Fitting a nanobody to a response regulator

A surface that mixes exposed hydrocarbon with charged groups poses two problems at once: a binder has to cover the greasy parts while leaving no buried polar group without a partner. The target here, a two-component response regulator from Gammaproteobacteria, offered such a surface, with helical leucines and a phenylalanine, an acidic stretch running from a loop into a strand, and several arginines. The structures and binding effects described here were inferred by computation, not observed.

Target sequence: MRSKLLIVEGNQDIAGILADYFEVQGAEVDFATNGELGFKLALESNFDAIILDLMLPKMDGLSVAKELRKQGCTTPILMLTALDDKQDLLNGFESGADDYLAKPFDLDVLNARISALIKRQQGRRSLRHIKIRQPRVKHG

Starting nanobody sequence: QVQLQESGGGLVQAGGSLRLSCAASGNSISDFPTGWYRQAPGKEREFVAAIFLLGNTLYADSVKGRFTISRDNAKNTVYLQMNSLKPEDTAVYYCASLGGEYWGQGTQVTVSS

This is the structural model for those sequences.
């Protein structure tokens, strides 16, 4: 089954490496260079998972994750972070992210964690889905 | 409905240790990232530690190296092992889902000089 991934990453070199890697693995990849675009795409399309950088132009990754959950989005989110960025996550913190991975990271480790989150979410949806899931993308 | 119940708080001398437990009911503790928060009198609630769905952990700088969060899925419980306690650690400690959806009622930890 072909996974559909959203990569929200402001560094184009990193983003290109990620897109190439996951496309070779057979994933369909969409791409956002800043948090505002990432937020919009995540609401307008059905992704199986989101790889979300913490430090993003326009809207940081914490804000993206928080606002997505406020909109009812349950898509798995794996946050990418530099070690120093974790401390900014922590003060007064509530997070919509399901997992994180510190930079620098191993691509195979990233893939394994993303695959685990996708499998887990698919199992949850099967067990909990009594009614048709309601999309949260309504305002343009 | 998920319910979270903290236990293990109490009075301890500086340098001592306590282990807090957060027992979940209504859902599996493995279904959501779980965090510990604390609130001292007159202060805002602050983040202490989190354990994510796949086992990664995060700690506030003030507790790093002294506190350890862990999860036992068979017991449906998250733990906070608190070592080398300081008077500044005195607070009500809350277990919560990391997204803020579910909160326990808190357990008091008091660290005396």
């Amino acid at each position: 089954m072909r996974s559909k991934l959203l990569i929200v990453e402001g560094n184009q070199d990193i983003a290109g490496i990620l897109a190439d890697y996951f496309e070779v693995q057979g994933a369909e990849v969409d791409f956002a260079t800043n948090g505002e675009l990432g937020f919009k795409l995540a609401l307008e399309s059905n992704f199986d998972a989101i790889i979300l950088d913490l430090m993003l132009p326009k809207m940081d990754g914490l804000s993206v994750a928080k606002e997505l959950r406020k909109q009812g989005c349950t898509t798995p989110i794996l946050m990418l972070t530099a070690l120093d960025d974790k401390q900014d996550l922590l003060n007064g913190f509530e997070s919509g992210a399901d997992d994180y991975l510190a930079k620098p990271f191993d691509l195979d480790v990233l893939n394994a964690r993303i695959s685990a989150l996708i499998k887990r979410q698919q199992g949850r949806r099967s067990l909990r889905h009594i009614k048709i899931r309601q999309p949260r993308v309504k305002h343009g | 409905q998920v319910q979270l119940q903290e236990s293990g708080g109490g009075l301890v001398q500086a340098g001592g240790s306590l282990r807090l437990s957060c027992a979940a009911s209504g859902n599996s503790i493995s279904d959501f990232p779980t965090g510990w928060y604390r609130q001292a009198p007159g202060k805002e609630r602050e983040f202490v530690a989190a354990i994510f769905l796949l086992g990664n952990t995060l700690y506030a700088d003030s507790v790093k190296g002294r506190f350890t969060i862990s999860r036992d899925n068979a017991k449906n419980t998250v733990y906070l092992q608190m070592n080398s306690l300081k008077p500044e650690d005195t607070a009500v400690y809350y277990c919560a889902s990391l997204g803020g959806e579910y909160w326990g009622q808190g357990t008091q930890v008091t660290v005396s000089s």

Numbering runs sequentially along each chain rather than following an antibody scheme. Every substitution was made in the binder, and each candidate was compared with the reference, the best design up to that point.

In the starting model, binder CDR2 lay along target D98, D99 and Y100 and reached the helix bearing R113 and L117. CDR1 met target R120, while the framework and CDR3 approached target L90, F93 and S95.

Engineered into the starting design, D31L+F52V+T57N was predicted to loosen binding greatly. Binder D31 had formed a salt bridge with target R120, binder F52 had covered target D98, D99 and Y100, and the T57 backbone had hydrogen-bonded to that tyrosine. The candidate had no reliable pose. Losing a charge and an aromatic ring could each have hurt, but the effects could not be separated.

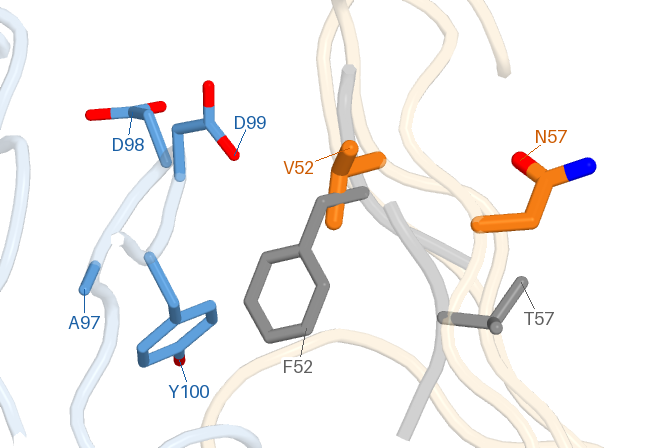
F52V and T57N near target D98, D99 and Y100, with old side chains gray, new ones orange and target residues blue. The close-ups each come from a single predicted structure, whose polar contacts are dashed; the discussion ignores those that don't recur across predictions.

The predicted verdict on D31Q+L53I+Y59F was much worse binding, and its placement was uncertain. Glutamine removed the charge facing target R120. Isoleucine put a branch beside the backbone of binder residue 53, which had hydrogen-bonded to target D98, while binder Y59 had only grazed target L90. No single substitution could be blamed.

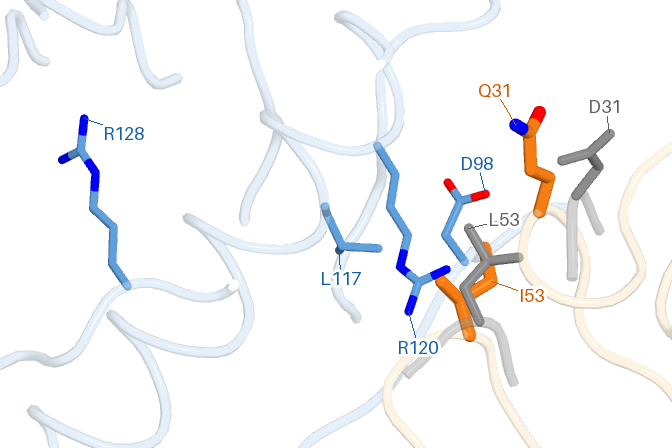
L53I and D31Q near target D98, L117 and R120.

Variant A50L+G55K+L98N was modelled as an improved binder and became the reference. In CDR2, L50 reached target L90 and F93, where alanine had made no lasting contact, and K55 just brushed target D99. In CDR3, N98 gave up the leucine's contacts with target F93 and S95. The pose shifted, bringing binder P33 and Y37 against target F93 and letting Y37 hydrogen-bond to target E94. Better coverage of the hydrophobic patch was a plausible explanation, though the gain belonged to the three substitutions together.

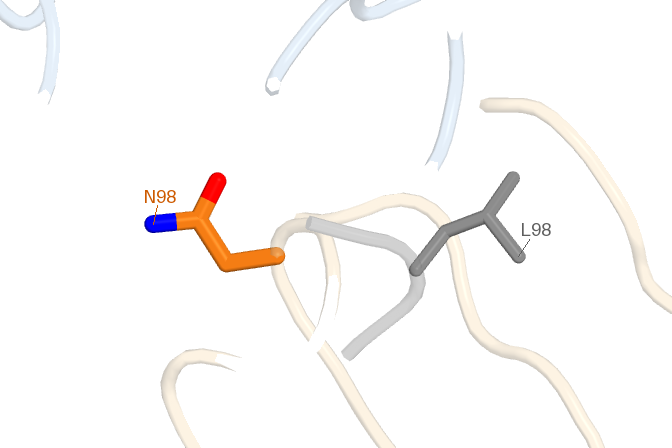
L98N, with the old binder laid onto the new pose and no target residue near enough to draw.

Introduced into this reference, L54H was expected to weaken binding sharply. The CDR2 leucine had nestled among target D99, R113, A116 and L117, with a backbone hydrogen bond to D99. Histidine gave no dependable pose, suggesting that a flat, polar ring suited this niche poorly.

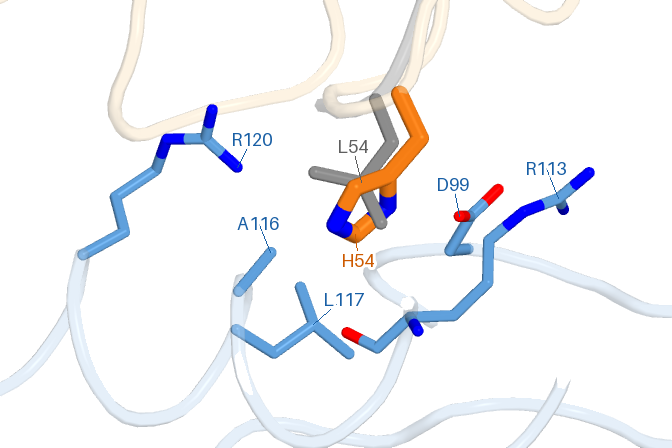
L54H among target D99, R113, A116, L117 and R120.

For G35F, the computed verdict was worse binding. The CDR1 glycine had scarcely met target F93, whereas phenylalanine packed against both F93 and E94. However, the pose moved. Binder R45 gained a salt bridge to target E94 and binder F47 reached target F93, but binder P33 and Y37 lost their hold on these residues. The added ring seemed to displace a better arrangement.

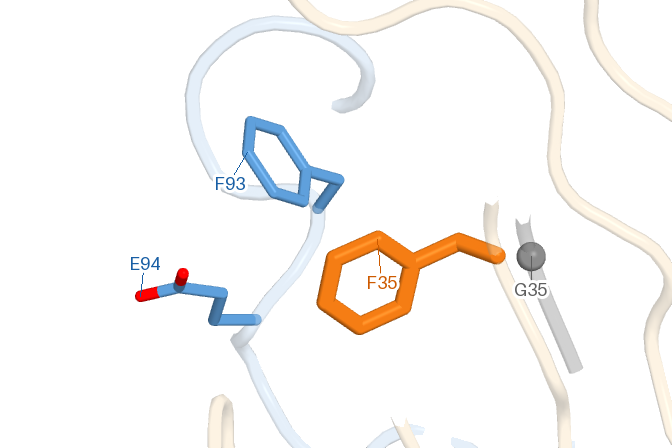
G35F beside target F93 and E94.

Candidate P33H+T34V+L53R behaved in the model as a severely compromised binder. Binder P33 had rested on target F93 and D98, T34 had lightly touched F93, and binder L53 had lain against target D98 and L117. No trustworthy pose emerged. An arginine near the target's arginine-rich helix might have been repelled, but replacing the compact proline was another possible cause.

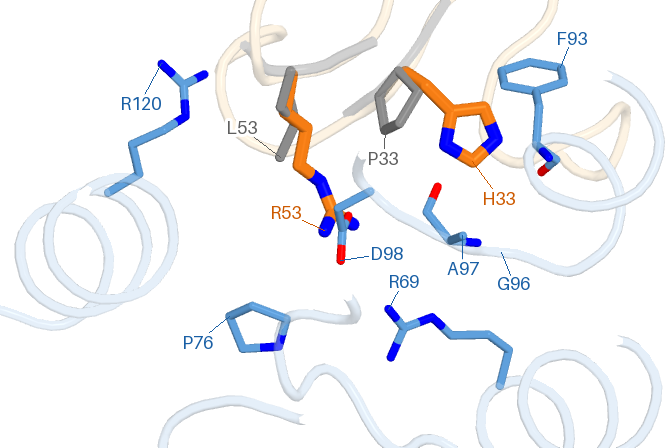
L53R and P33H near target F93, D98 and R120, with the variant laid onto the earlier design's pose.

Placed in the reference, F52L was predicted to loosen binding greatly. This CDR2 ring had spanned target F93, D99 and Y100, and with leucine the complex could not be modelled with confidence. Hydrophobicity alone was apparently insufficient, and a broad, flat side chain probably mattered between the two target aromatics.

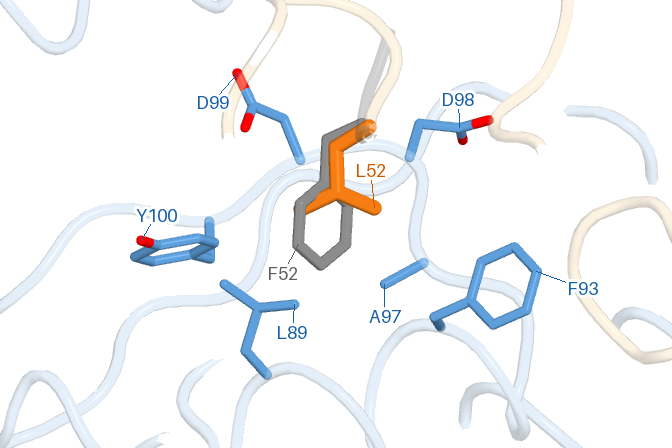
F52L near target F93, D99 and Y100.

The modelled verdict on T34I was improved binding, and this substitution was carried forward. Like threonine, the CDR1 isoleucine made only glancing contact with target F93. The differences lay elsewhere: binder N98 now packed against target F93 and G96 and hydrogen-bonded to the G96 backbone, while binder L54 lost its backbone bond to target D99. Isoleucine may have helped indirectly, by adjusting how the binder's loops sat.

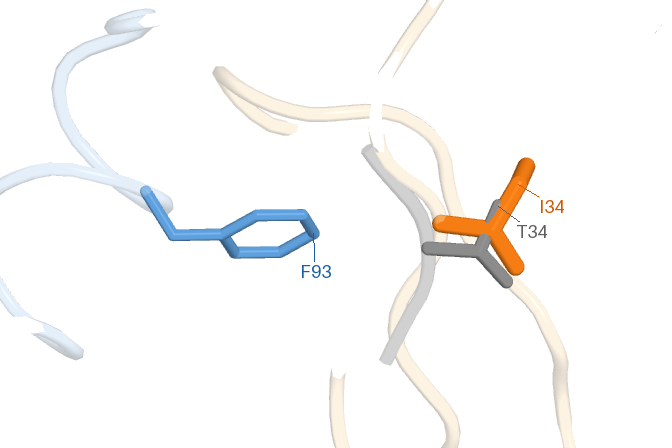
T34I beside target F93.

Variant L53V+N98E+G99F was computed to be a far poorer binder, without a credible pose. Binder N98 had hydrogen-bonded to target G96, A97 and D98, and binder G99 had paired backbones with target F93. Glutamate would bring negative charge toward the aspartate, phenylalanine would crowd a close approach, and valine would shorten the reach of binder residue 53 toward target L117. Any of these might have contributed.

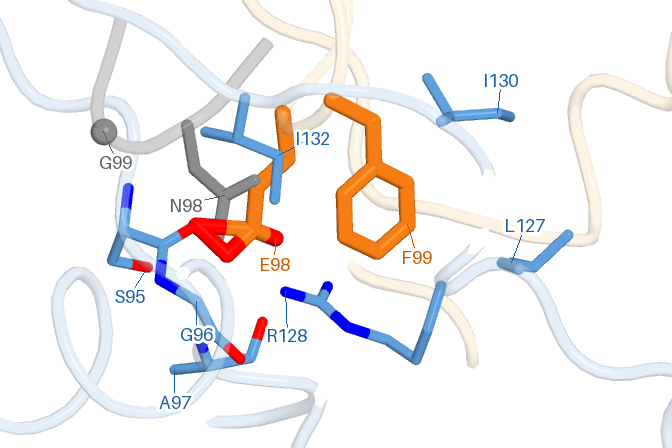
N98E and G99F near target S95, G96 and A97.

Built into the reference, S30F was predicted to preserve binding at about the same level, and it was not kept. The CDR1 backbone bond to target R120 disappeared, and the new ring merely skimmed target R124. Meanwhile binder D31 gained a salt bridge to target R120 and binder L53 packed against it, so the contacts seemed to trade evenly.

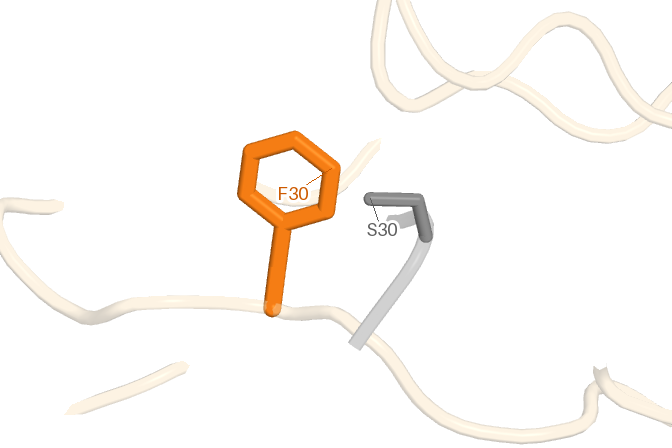
S30F, with the old binder laid onto the new pose and no target residue near enough to draw.

For N56W, the predicted verdict was much worse binding. The CDR2 asparagine had hydrogen-bonded to target D99 and rested on Y100, but tryptophan found no stable contact. Despite small gains elsewhere, binder F52 lost target D99, and binder L53 lost both target L117 and its backbone bond to target D98. The large ring probably unseated the loop.

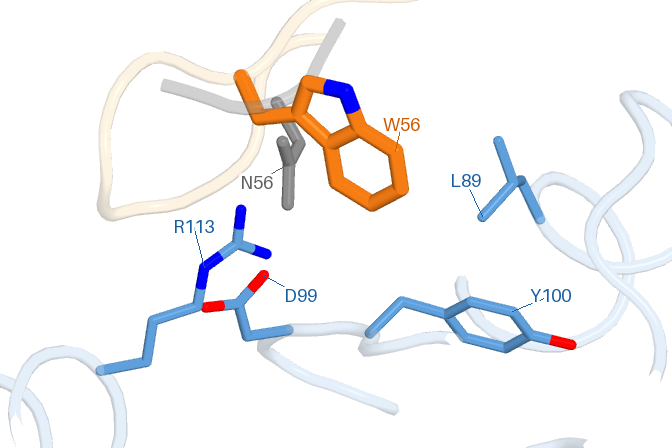
N56W near target D99, Y100 and R113.

Candidate G99L was modelled as a badly compromised binder. The CDR3 leucine touched target R69 and G96, but the glycine's backbone bond to target F93 was gone, as was the bond from binder N98 to target D98. Glycine, having no side chain, likely allowed a closeness or backbone shape that leucine could not.

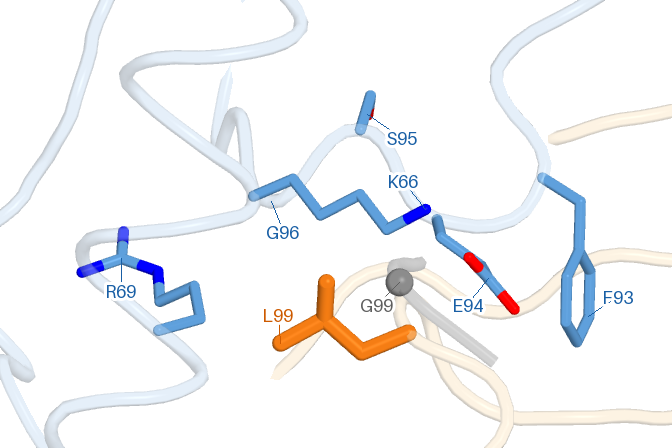
G99L near target R69, F93 and G96.

Engineered into the reference, S28Q+D31E+N56R was expected to loosen binding greatly. Binder S28 had made no regular contact, and D31 was by then paired with target R124. Arginine at binder position 56 might have complemented target D99, but it would also have approached target R113. With no reliable pose, that possible repulsion could not be distinguished from the CDR1 changes.

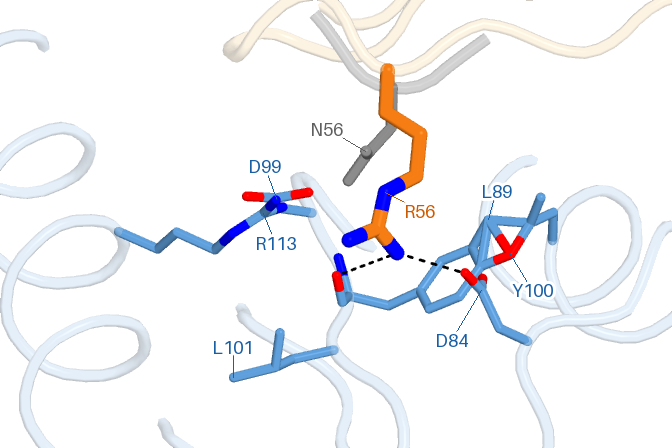
N56R near target D99, Y100 and R113.

The computed verdict on N56Q was improved binding, making this candidate the reference. Glutamine kept the hydrogen bond to target D99 and the packing on Y100, added hydrogen bonds to Y100, including its backbone, and reached target R113. Binder D31 also gained a salt bridge to target R120 as binder S30 lost its bond there. One extra methylene apparently brought the same amide within reach of more partners.

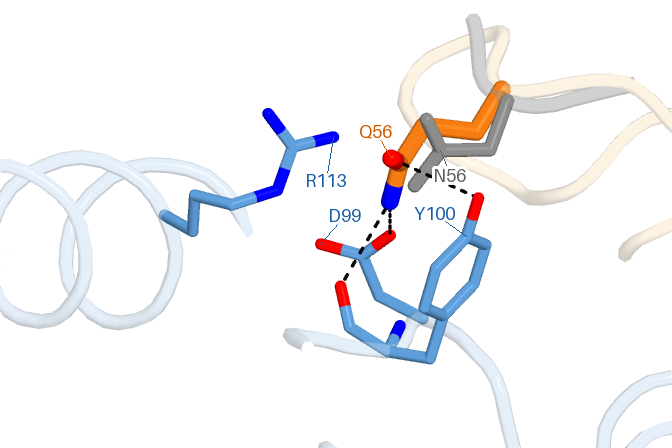
N56Q near target D99, Y100 and R113.

Variant Q56L was predicted to be a far weaker binder. Leucine still lay against target Y100, but it lost all of glutamine's hydrogen bonds and the contact with target R113. Since the two side chains are similar in size, the comparison pointed to the amide as the valuable feature.

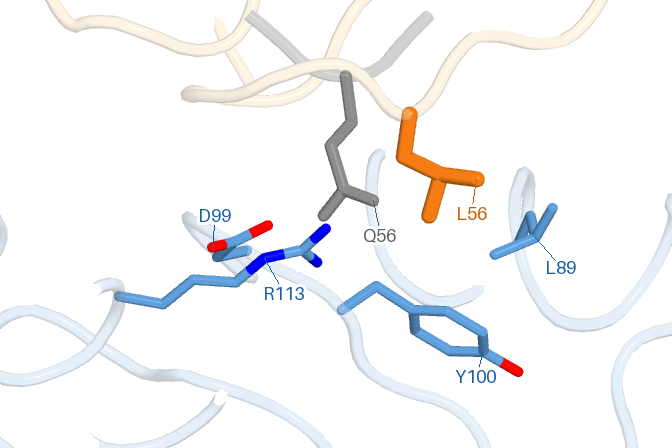
Q56L near target D99, Y100 and R113.

Introduced into the reference, L58N was predicted to weaken binding severely. The CDR2 leucine had covered target K86, L89 and L90. Asparagine stayed against K86 and hydrogen-bonded to its backbone, but let go of both leucines. Binder L53 also lost target D98, and binder D31 lost its salt bridge. One new hydrogen bond seemed a poor exchange for hydrophobic packing.

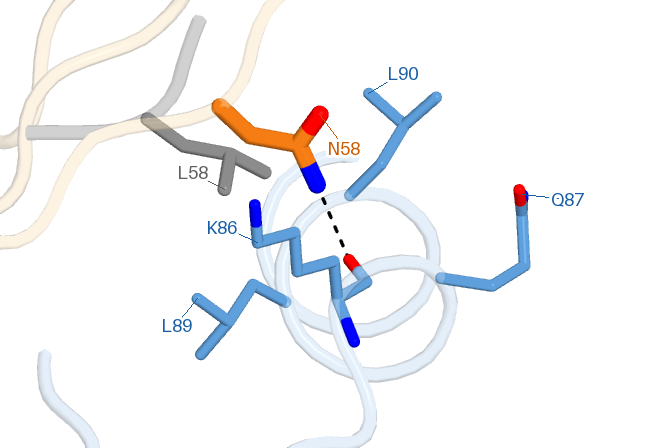
L58N near target K86, L89 and L90.

The modelled verdict on S97Y was much worse binding. The CDR3 serine had been at the fringe of target F93, and tyrosine made no persistent contact. Next door, binder N98 lost its packing on target F93 and its bond to the G96 backbone, and binder D31 lost its salt bridge to target R120. The bulk may have disturbed the loop.

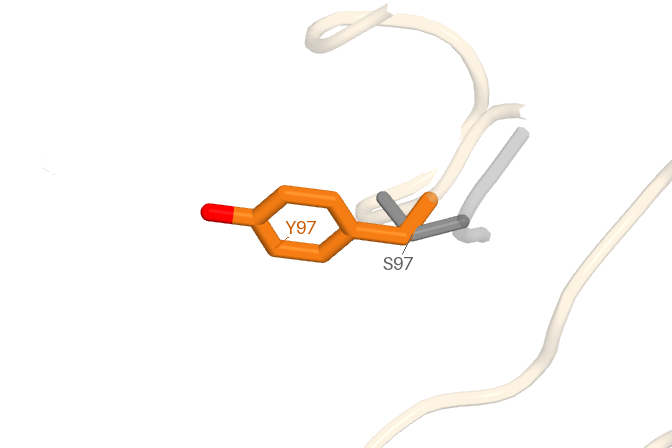
S97Y, with no target residue near enough to draw.

The best design overall combined T34I+A50L+G55K+N56Q+L98N. It was predicted to bind far better than the starting nanobody, with a confidently modelled interface.

Final nanobody sequence: QVQLQESGGGLVQAGGSLRLSCAASGNSISDFPIGWYRQAPGKEREFVALIFLLKQTLYADSVKGRFTISRDNAKNTVYLQMNSLKPEDTAVYYCASNGGEYWGQGTQVTVSS

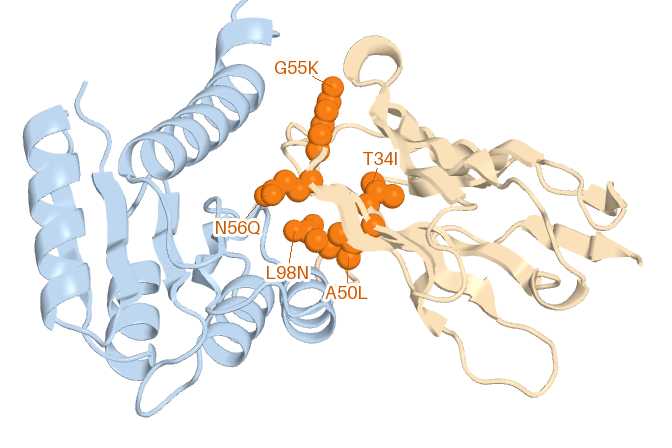
The whole final complex, with the target pale blue, the binder pale orange and side chains differing from the start as orange spheres.

Against this target, the predictions favored an interface carried mainly by CDR2. They favored aromatic F52 across target F93 and Y100, aliphatic L54 beside target A116 and L117, and L58 over target L89 and L90. Binder L50 and L53 added to this packing, although neither was tested alone. At binder position 56, the preference was for a neutral amide long enough to hydrogen-bond to both target D99 and Y100.

Around that core, the favored design had hydrophobic I34, N98 bonded to the target loop from G96 to D98, and binder D31 and D61 paired with target R120 and K86, though these last three contacts were not tested singly. Binder position 30 tolerated a large ring. The predictions argued against bulk at binder positions 35, 97 and 99, polar replacements at 54 and 58, loss of the ring at 52, and leucine or tryptophan at 56.